Interviewer: The target is arsenate reductase from a Chitinophagaceae bacterium: MTKKNKVDFSFHDYKLEGISEKKLVHWCDQLGWETIFNKRSTTWRELGEAEQNKAVNQSAAIKLMMANNSIIKRPVIEIENRLLVGYNEDEIKRAIK

The starting binder is a nanobody: QVQLVESGGGLVQPGGRLRLSCAASGFNLSESLMQWYRQSPGTERELVAAIIPAINIIDYGDSVKGRFTISRDNAKTTVYLEMNSLKPEDTATYYCSAKYRKYEYWGRGTQVTVSS

Here is the predicted structure of the unmutated complex.
Amino acid sequence: MTKKNKVDFSFHDYKLEGISEKKLVHWCDQLGWETIFNKRSTTWRELGEAEQNKAVNQSAAIKLMMANNSIIKRPVIEIENRLLVGYNEDEIKRAIK
Amino acid sequence: QVQLVESGGGLVQPGGRLRLSCAASGFNLSESLMQWYRQSPGTERELVAAIIPAINIIDYGDSVKGRFTISRDNAKTTVYLEMNSLKPEDTATYYCSAKYRKYEYWGRGTQVTVSS
Repeated sequence: MTKKNKVDFSFHDYKLEGISEKKLVHWCDQLGWETIFNKRSTTWRELGEAEQNKAVNQSAAIKLMMANNSIIKRPVIEIENRLLVGYNEDEIKRAIK
Repeated sequence: QVQLVESGGGLVQPGGRLRLSCAASGFNLSESLMQWYRQSPGTERELVAAIIPAINIIDYGDSVKGRFTISRDNAKTTVYLEMNSLKPEDTATYYCSAKYRKYEYWGRGTQVTVSS
């Protein structure tokens, strides 16, 4: 017998599904844009200095991430009341226990 | 509609082996959190094992670590619990659980009894 309950786990694959700006704003409000923004991505490194210099606040960072989804850190996991961004095995293991 | 159906339980001697299966349908297993829980009468449910298939993160409850192995077969949409070196303390009803988006699903459970 399967019992339905309120959902407490989401794995976000926005490279396949895309991402809404509203959702990205929400994530940045929770964690800060610097936590979400992947400066290690190839896309970021290849943007050029003029575009890179724009990444100085949340509004500018969101525009860059909306235009280039690979700059958003992966994975993004929502579990209960937590938002986990980026791969951290120990942190993720603690959240799923 | 989502279904989780456990199978593979039974009576086994201490030191024995069992493999539990959880056949899943109606959701994206690769984007879910899959878990095995167990419960004995008069106790609270205990997490046994968990897997996030998309990134292959696996963890176990302390009491079964090193003896139990969780795995999956995405093509068959099935999660397994391989139980080795079984002890009488492992006697319980074992439940498969899936957390996917805003939903949490449970199977009906399968009984595992470890007795000499």

Where do they meet?

Designer: Binder loops CDR1 and CDR2 cover a hydrophobic patch around target F9, F11, Y87, I92 and I96, while CDR3 runs along the target's N-terminal stretch. Numbering is sequential along each chain, not by an antibody scheme. All structures and binding changes here are computed, not measured.

Interviewer: Take L to Y at position 33 and Y to Q at position 103. Is that a stronger binder than the start, our incumbent?

Designer: No, it is predicted to be weaker. Binder L33 rests on target F9 and I96, whereas binder Y103 only grazes the target. The design has no reliable modelled placement, so crowding by the larger tyrosine is only a guess.

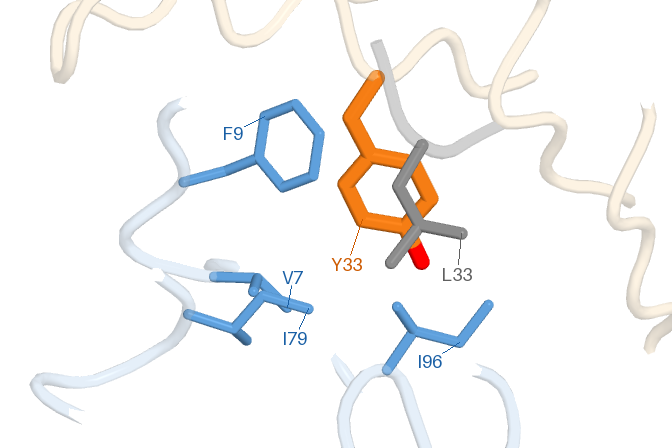
L to Y at position 33, with the old side chain gray, the new one orange, and target V7, F9, I79 and I96 blue. Dashes in these pictures mark polar contacts in a single prediction; the discussion ignores those that don't recur across predictions.

Interviewer: If built, would S to F at position 32 with K to H at position 99 beat the incumbent?

Designer: Probably not; it is expected to fall short. Position 32 still only brushes target F9, and position 99 shifts from target D8 to V7. Binder K102 loses its backbone hydrogen bond to that valine, which may loosen CDR3.

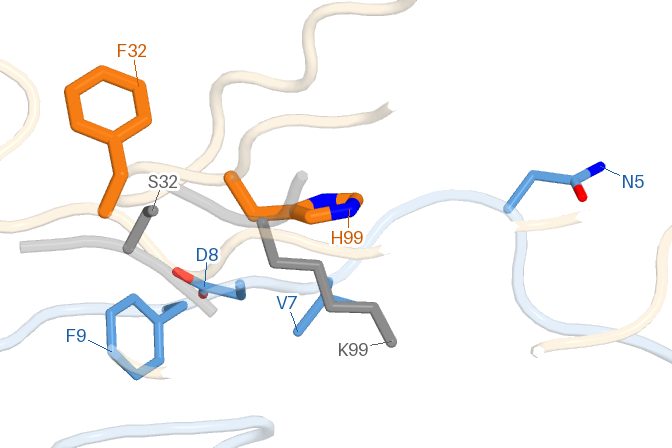
S to F at position 32 and K to H at position 99, with target V7, D8 and F9.

Interviewer: Hypothetically, would I to L at position 52 and A to W at position 54 make binding worse or better?

Designer: Worse, by prediction. Binder I52 lies against target F9 and I96, and binder A54 against target F11. No dependable arrangement emerges afterward; perhaps the patch cannot accommodate the changed shape and bulk.

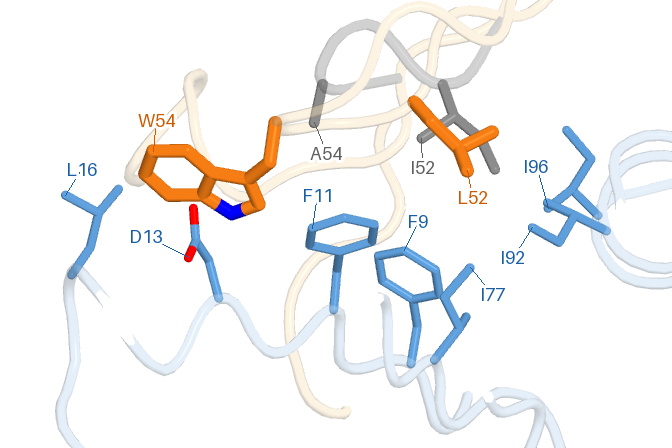
I to L at position 52 and A to W at position 54, with target F9, F11 and I96.

Interviewer: With I to W at position 55 and Y to N at position 100, does it hold on more tightly?

Designer: Seemingly not; its predicted grip loosens greatly. Binder I55 sits against target F11 and Y87, while binder Y100 skims target F9. Tryptophan may be too large there, but the new geometry is uncertain and either replacement could be responsible.

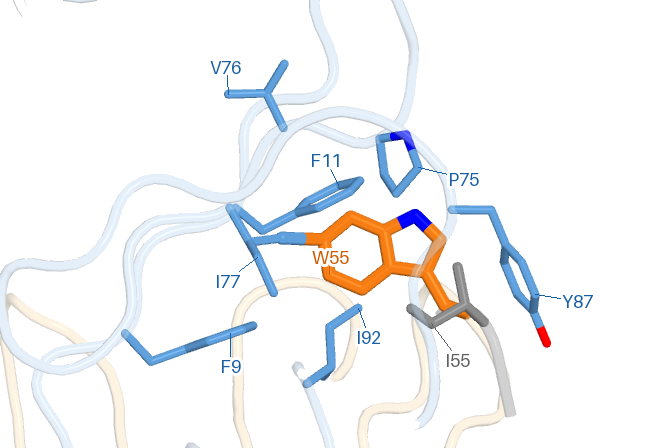
I to W at position 55, with target F11, P75 and Y87.

Interviewer: What is the effect of I to G at position 57 and D to E at position 59?

Designer: Negative, and strongly so in the prediction. Binder I57 contacts target Y87, E89 and I92, and binder D59 forms a salt bridge with target K97. The new complex is unresolved, but glycine has no side chain to supply that packing.

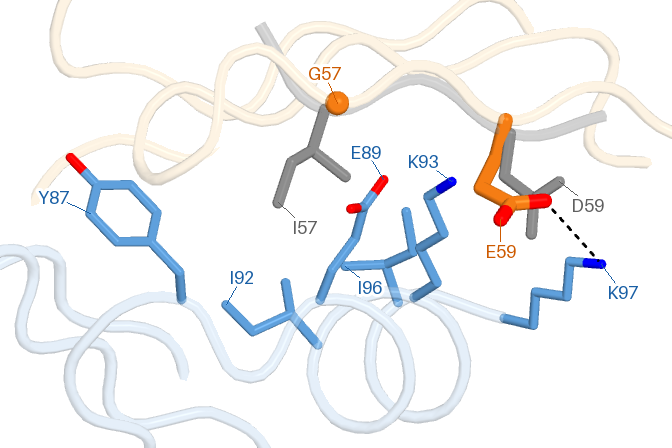
I to G at position 57 and D to E at position 59, with target Y87, I92 and K97.

Interviewer: Does I to V at position 57 with Y to F at position 103 give a stronger binder?

Designer: No, the computed binding is about equivalent, so the incumbent stays. Valine keeps target Y87 and I92 while losing E89, suggesting that it preserves the useful hydrophobic contact. Binder F103 settles against target K3.

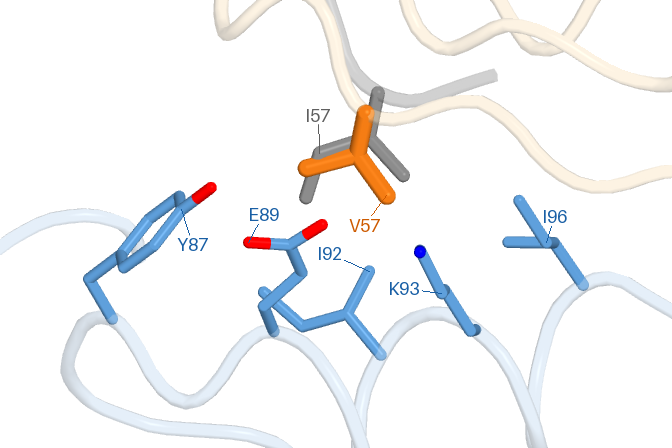
I to V at position 57, with target Y87, E89 and I92.

Interviewer: Would a design built with K to P at position 99 and Y to E at position 103 beat the incumbent?

Designer: Probably not; it is predicted to fall short. Position 99 trades target D8 for V7 and F9, and position 103 stays peripheral. Binder R101 loses a backbone hydrogen bond to target F9, and binder A50 and I52 leave target I96. Proline's rigidity might distort the loop.

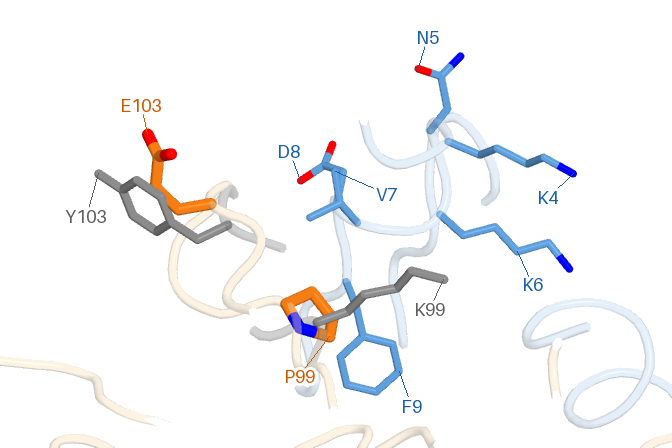
K to P at position 99 and Y to E at position 103, with target V7, D8 and F9.

Interviewer: Would I to S at position 55, alone, make binding worse or better?

Designer: Far worse, as modelled, with no trustworthy placement. A small polar serine presumably cannot replace isoleucine against the rings of target F11 and Y87. Alongside the tryptophan design, this suggests a need for a medium-sized hydrophobic side chain.

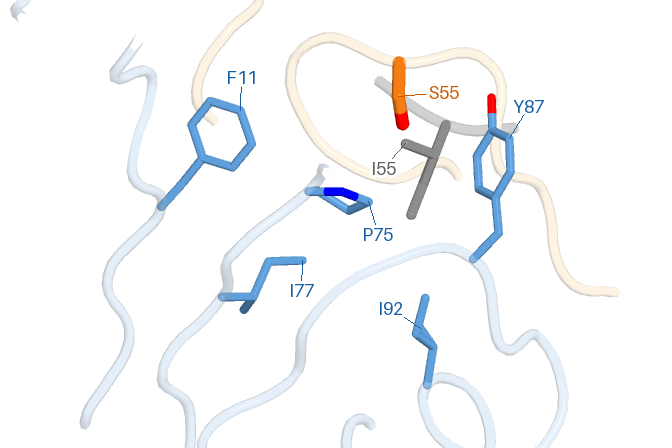
I to S at position 55, with target F11, I77 and Y87.

Interviewer: Do E to S at position 31 and S to N at position 32 tighten the hold?

Designer: Seemingly not; the predicted grip stays similar, and neither is kept. Serine removes a negative charge near target D13 and E17 but hardly reaches F9 and F11. Position 32 remains marginal, and binder K102 loses its backbone bond to target V7.

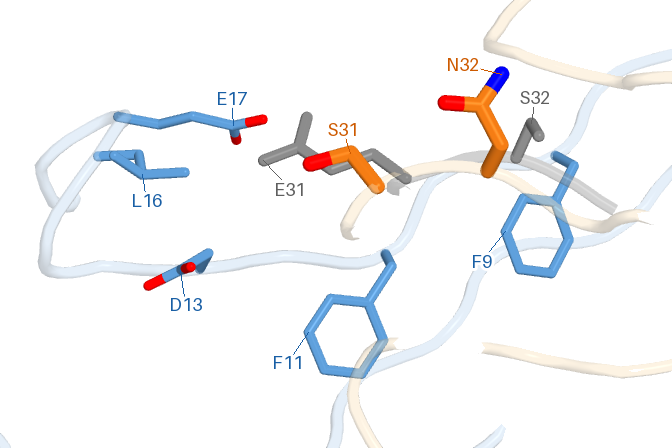
E to S at position 31 and S to N at position 32, with target F9, F11, D13 and E17.

Interviewer: What is the effect of E to L at position 31?

Designer: Positive, by prediction, and this becomes the incumbent. Leucine removes the same charge from CDR1 and also nestles against target F11. Since the serine design only draws level, I infer that the added packing matters.

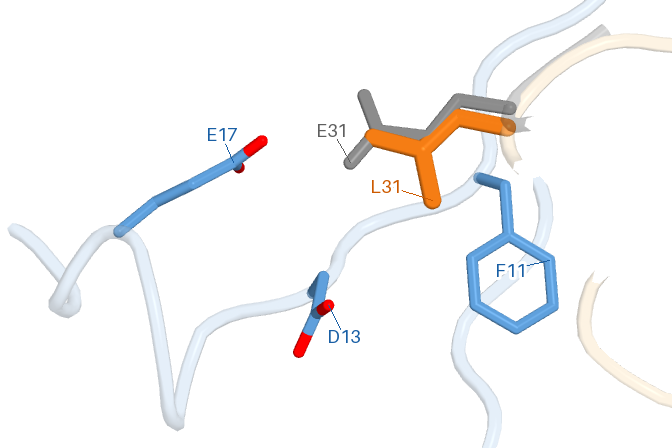
E to L at position 31, with target F11, D13 and E17.

Interviewer: Keeping binder L31, does Y to F at position 103 give a stronger binder?

Designer: No, it is predicted to be equivalent, so tyrosine stays. In this incumbent it leans on target M1, whereas phenylalanine just grazes target D8. The hydroxyl appears dispensable.

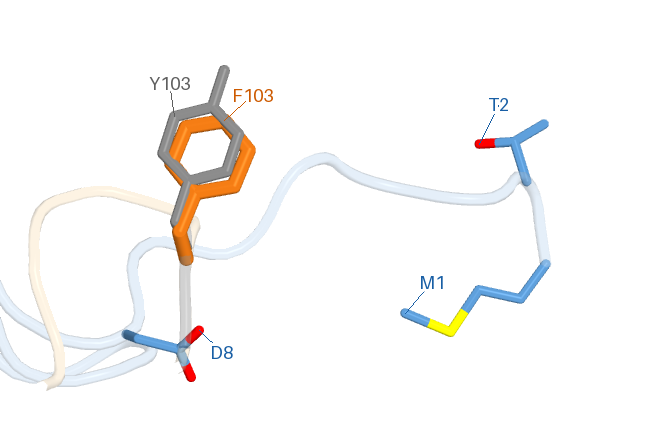
Y to F at position 103, with target M1, T2 and D8.

Interviewer: If built, would L to F at position 33 with I to A at position 57 beat the incumbent?

Designer: Probably not; it is expected to fall far short, and its placement is unclear. Phenylalanine may crowd target F9 and I96, while alanine may leave a gap beside target Y87 and I92. The two effects cannot be separated.

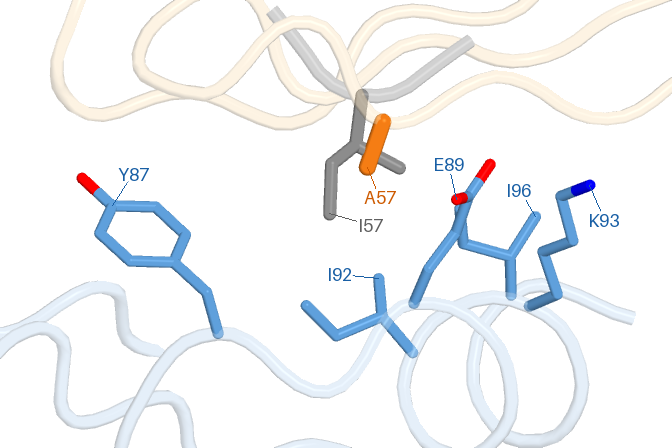
I to A at position 57, with target Y87, E89 and I92.

Interviewer: Hypothetically, would S to E at position 32 and D to E at position 59 make binding worse or better?

Designer: Much worse, in the prediction. Binder E59 preserves the contacts with target K93 and K97, and binder D62 gains a salt bridge to the latter. But binder E32 now presses on target F9 and F11, and binder L31 loses its contact there. Putting charge against those rings is plausibly costly.

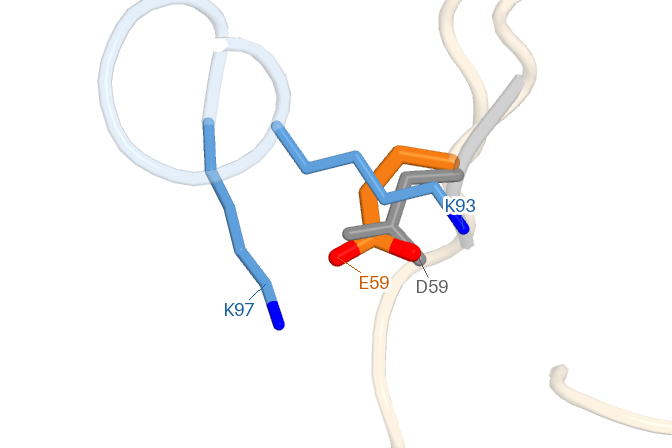
D to E at position 59, with target K93 and K97.

Interviewer: With Q to Y at position 35 and K to V at position 99, does it hold on more tightly?

Designer: Seemingly not; the modelled grip loosens. Tyrosine keeps the hydrogen bond to target I96's backbone, and valine meets target V7 and F9, where the incumbent's lysine only brushes F9. CDR3 gains other contacts too, but binder A50 leaves target I96 and binder I52 leaves target F9, which may outweigh them.

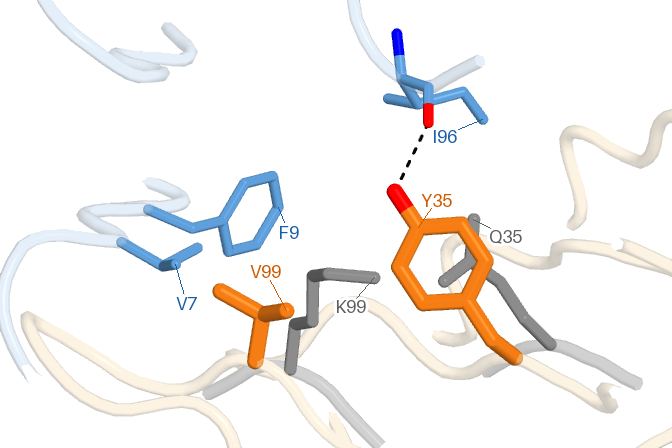
Q to Y at position 35 and K to V at position 99, with target V7, F9 and I96.

Interviewer: What is the effect of D to E at position 59 and K to R at position 99?

Designer: Positive, as computed, so both join binder L31 in the incumbent. Arginine's broad charged tip forms salt bridges with target D8 and E80. Binder E59 adds contact with target I96 but gives up the salt bridge to target K97, which binder D62 now makes. Neither replacement can take sole credit.

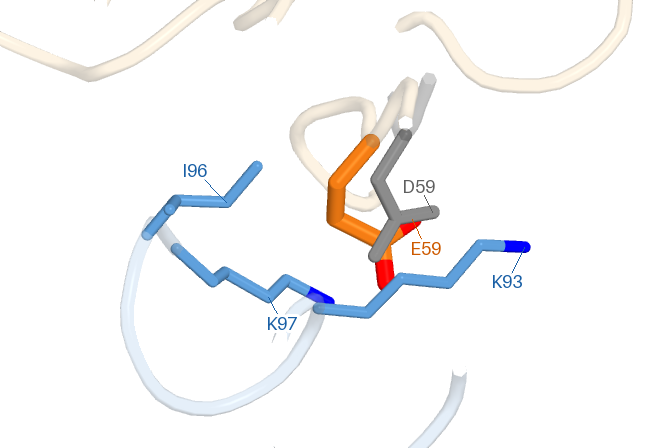
D to E at position 59, with target K93, I96 and K97.

Interviewer: Does L to R at position 31 with Y to D at position 103 give a stronger binder than that?

Designer: No, it is predicted to be weaker. Arginine keeps target F11 and gains a salt bridge to E17, but aspartate loses tyrosine's packing against target M1 and K3. Backbone bonds to target T2 and K4 also go, as does binder I55's contact with target Y87. The new charge pair apparently cannot compensate.

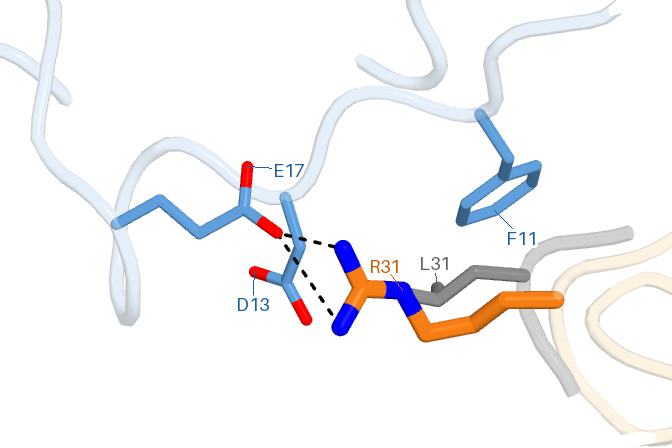
L to R at position 31, with target F11, D13 and E17.

Interviewer: Would a design built with S to I at position 32 and R to I at position 101 beat the incumbent?

Designer: Probably not; it is expected to fall short. Position 32 still scarcely meets target F9. Position 101 keeps its backbone bond to that residue but loses the one to target D8 and its salt bridge with target E17, a likely source of the decline.

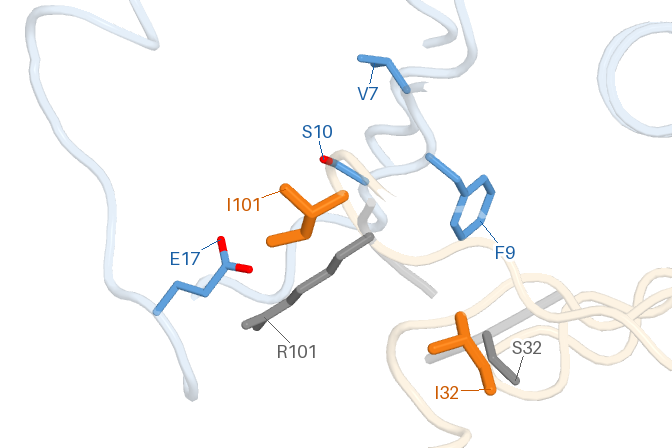
S to I at position 32 and R to I at position 101, with target F9 and E17.

Interviewer: Would R to A at position 99 and K to R at position 102 make binding worse or better?

Designer: Far worse, by prediction. Alanine touches target F9 but forfeits the salt bridges to target D8 and E80. Position 102 moves from target K4 and K6 to pair with D8 and E78, while binder Q35 and A50 lose target I96. This suggests a wider rearrangement that the new salt bridges do not repay.

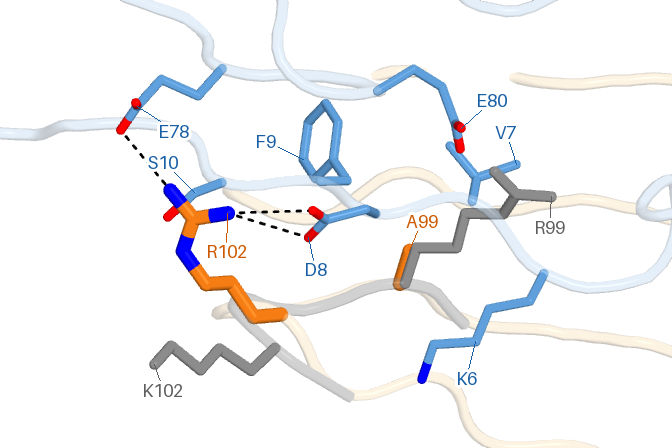
R to A at position 99 and K to R at position 102, with target D8, F9, E78 and E80.

Interviewer: Which design is best overall?

Designer: The one with E to L at position 31, D to E at position 59 and K to R at position 99. It is predicted to bind far better than the start, with moderate confidence in its interface: QVQLVESGGGLVQPGGRLRLSCAASGFNLSLSLMQWYRQSPGTERELVAAIIPAINIIEYGDSVKGRFTISRDNAKTTVYLEMNSLKPEDTATYYCSARYRKYEYWGRGTQVTVSS

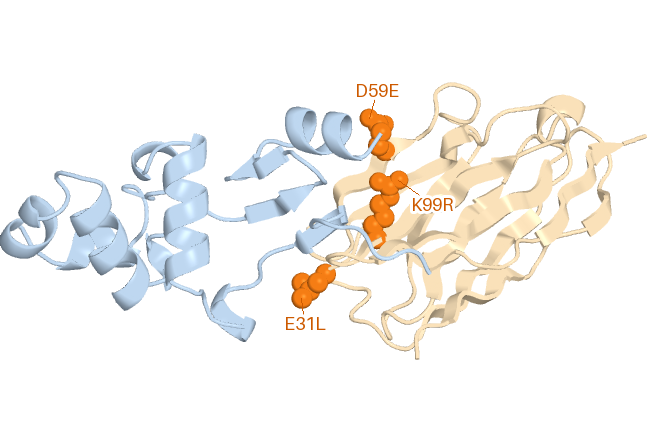
The whole final complex, with the target pale blue, the binder pale orange and the side chains that differ from the start as orange spheres.

Interviewer: What does this target want from a binder?

Designer: The predictions favor closely fitted aliphatic side chains over target F9, F11, Y87, I92 and I96: binder L31, L33, I52, A54, I55 and I57, with valine apparently tolerated at 57. Around them, they favor complementary charges, with binder R99 facing target D8 and E80, binder R101 facing target E17, and binder E59 and D62 near target K97. They also favor an aromatic residue at 103 and intact CDR3 backbone bonds.

They argue against shrinking binder position 55 and, less certainly because those replacements come in pairs, against cutting 57 to alanine or glycine, adding bulky rings at 33, 54 or 55, or placing acids at 32 or 103. New contacts are a poor guide to predicted binding when existing ones are lost to make them.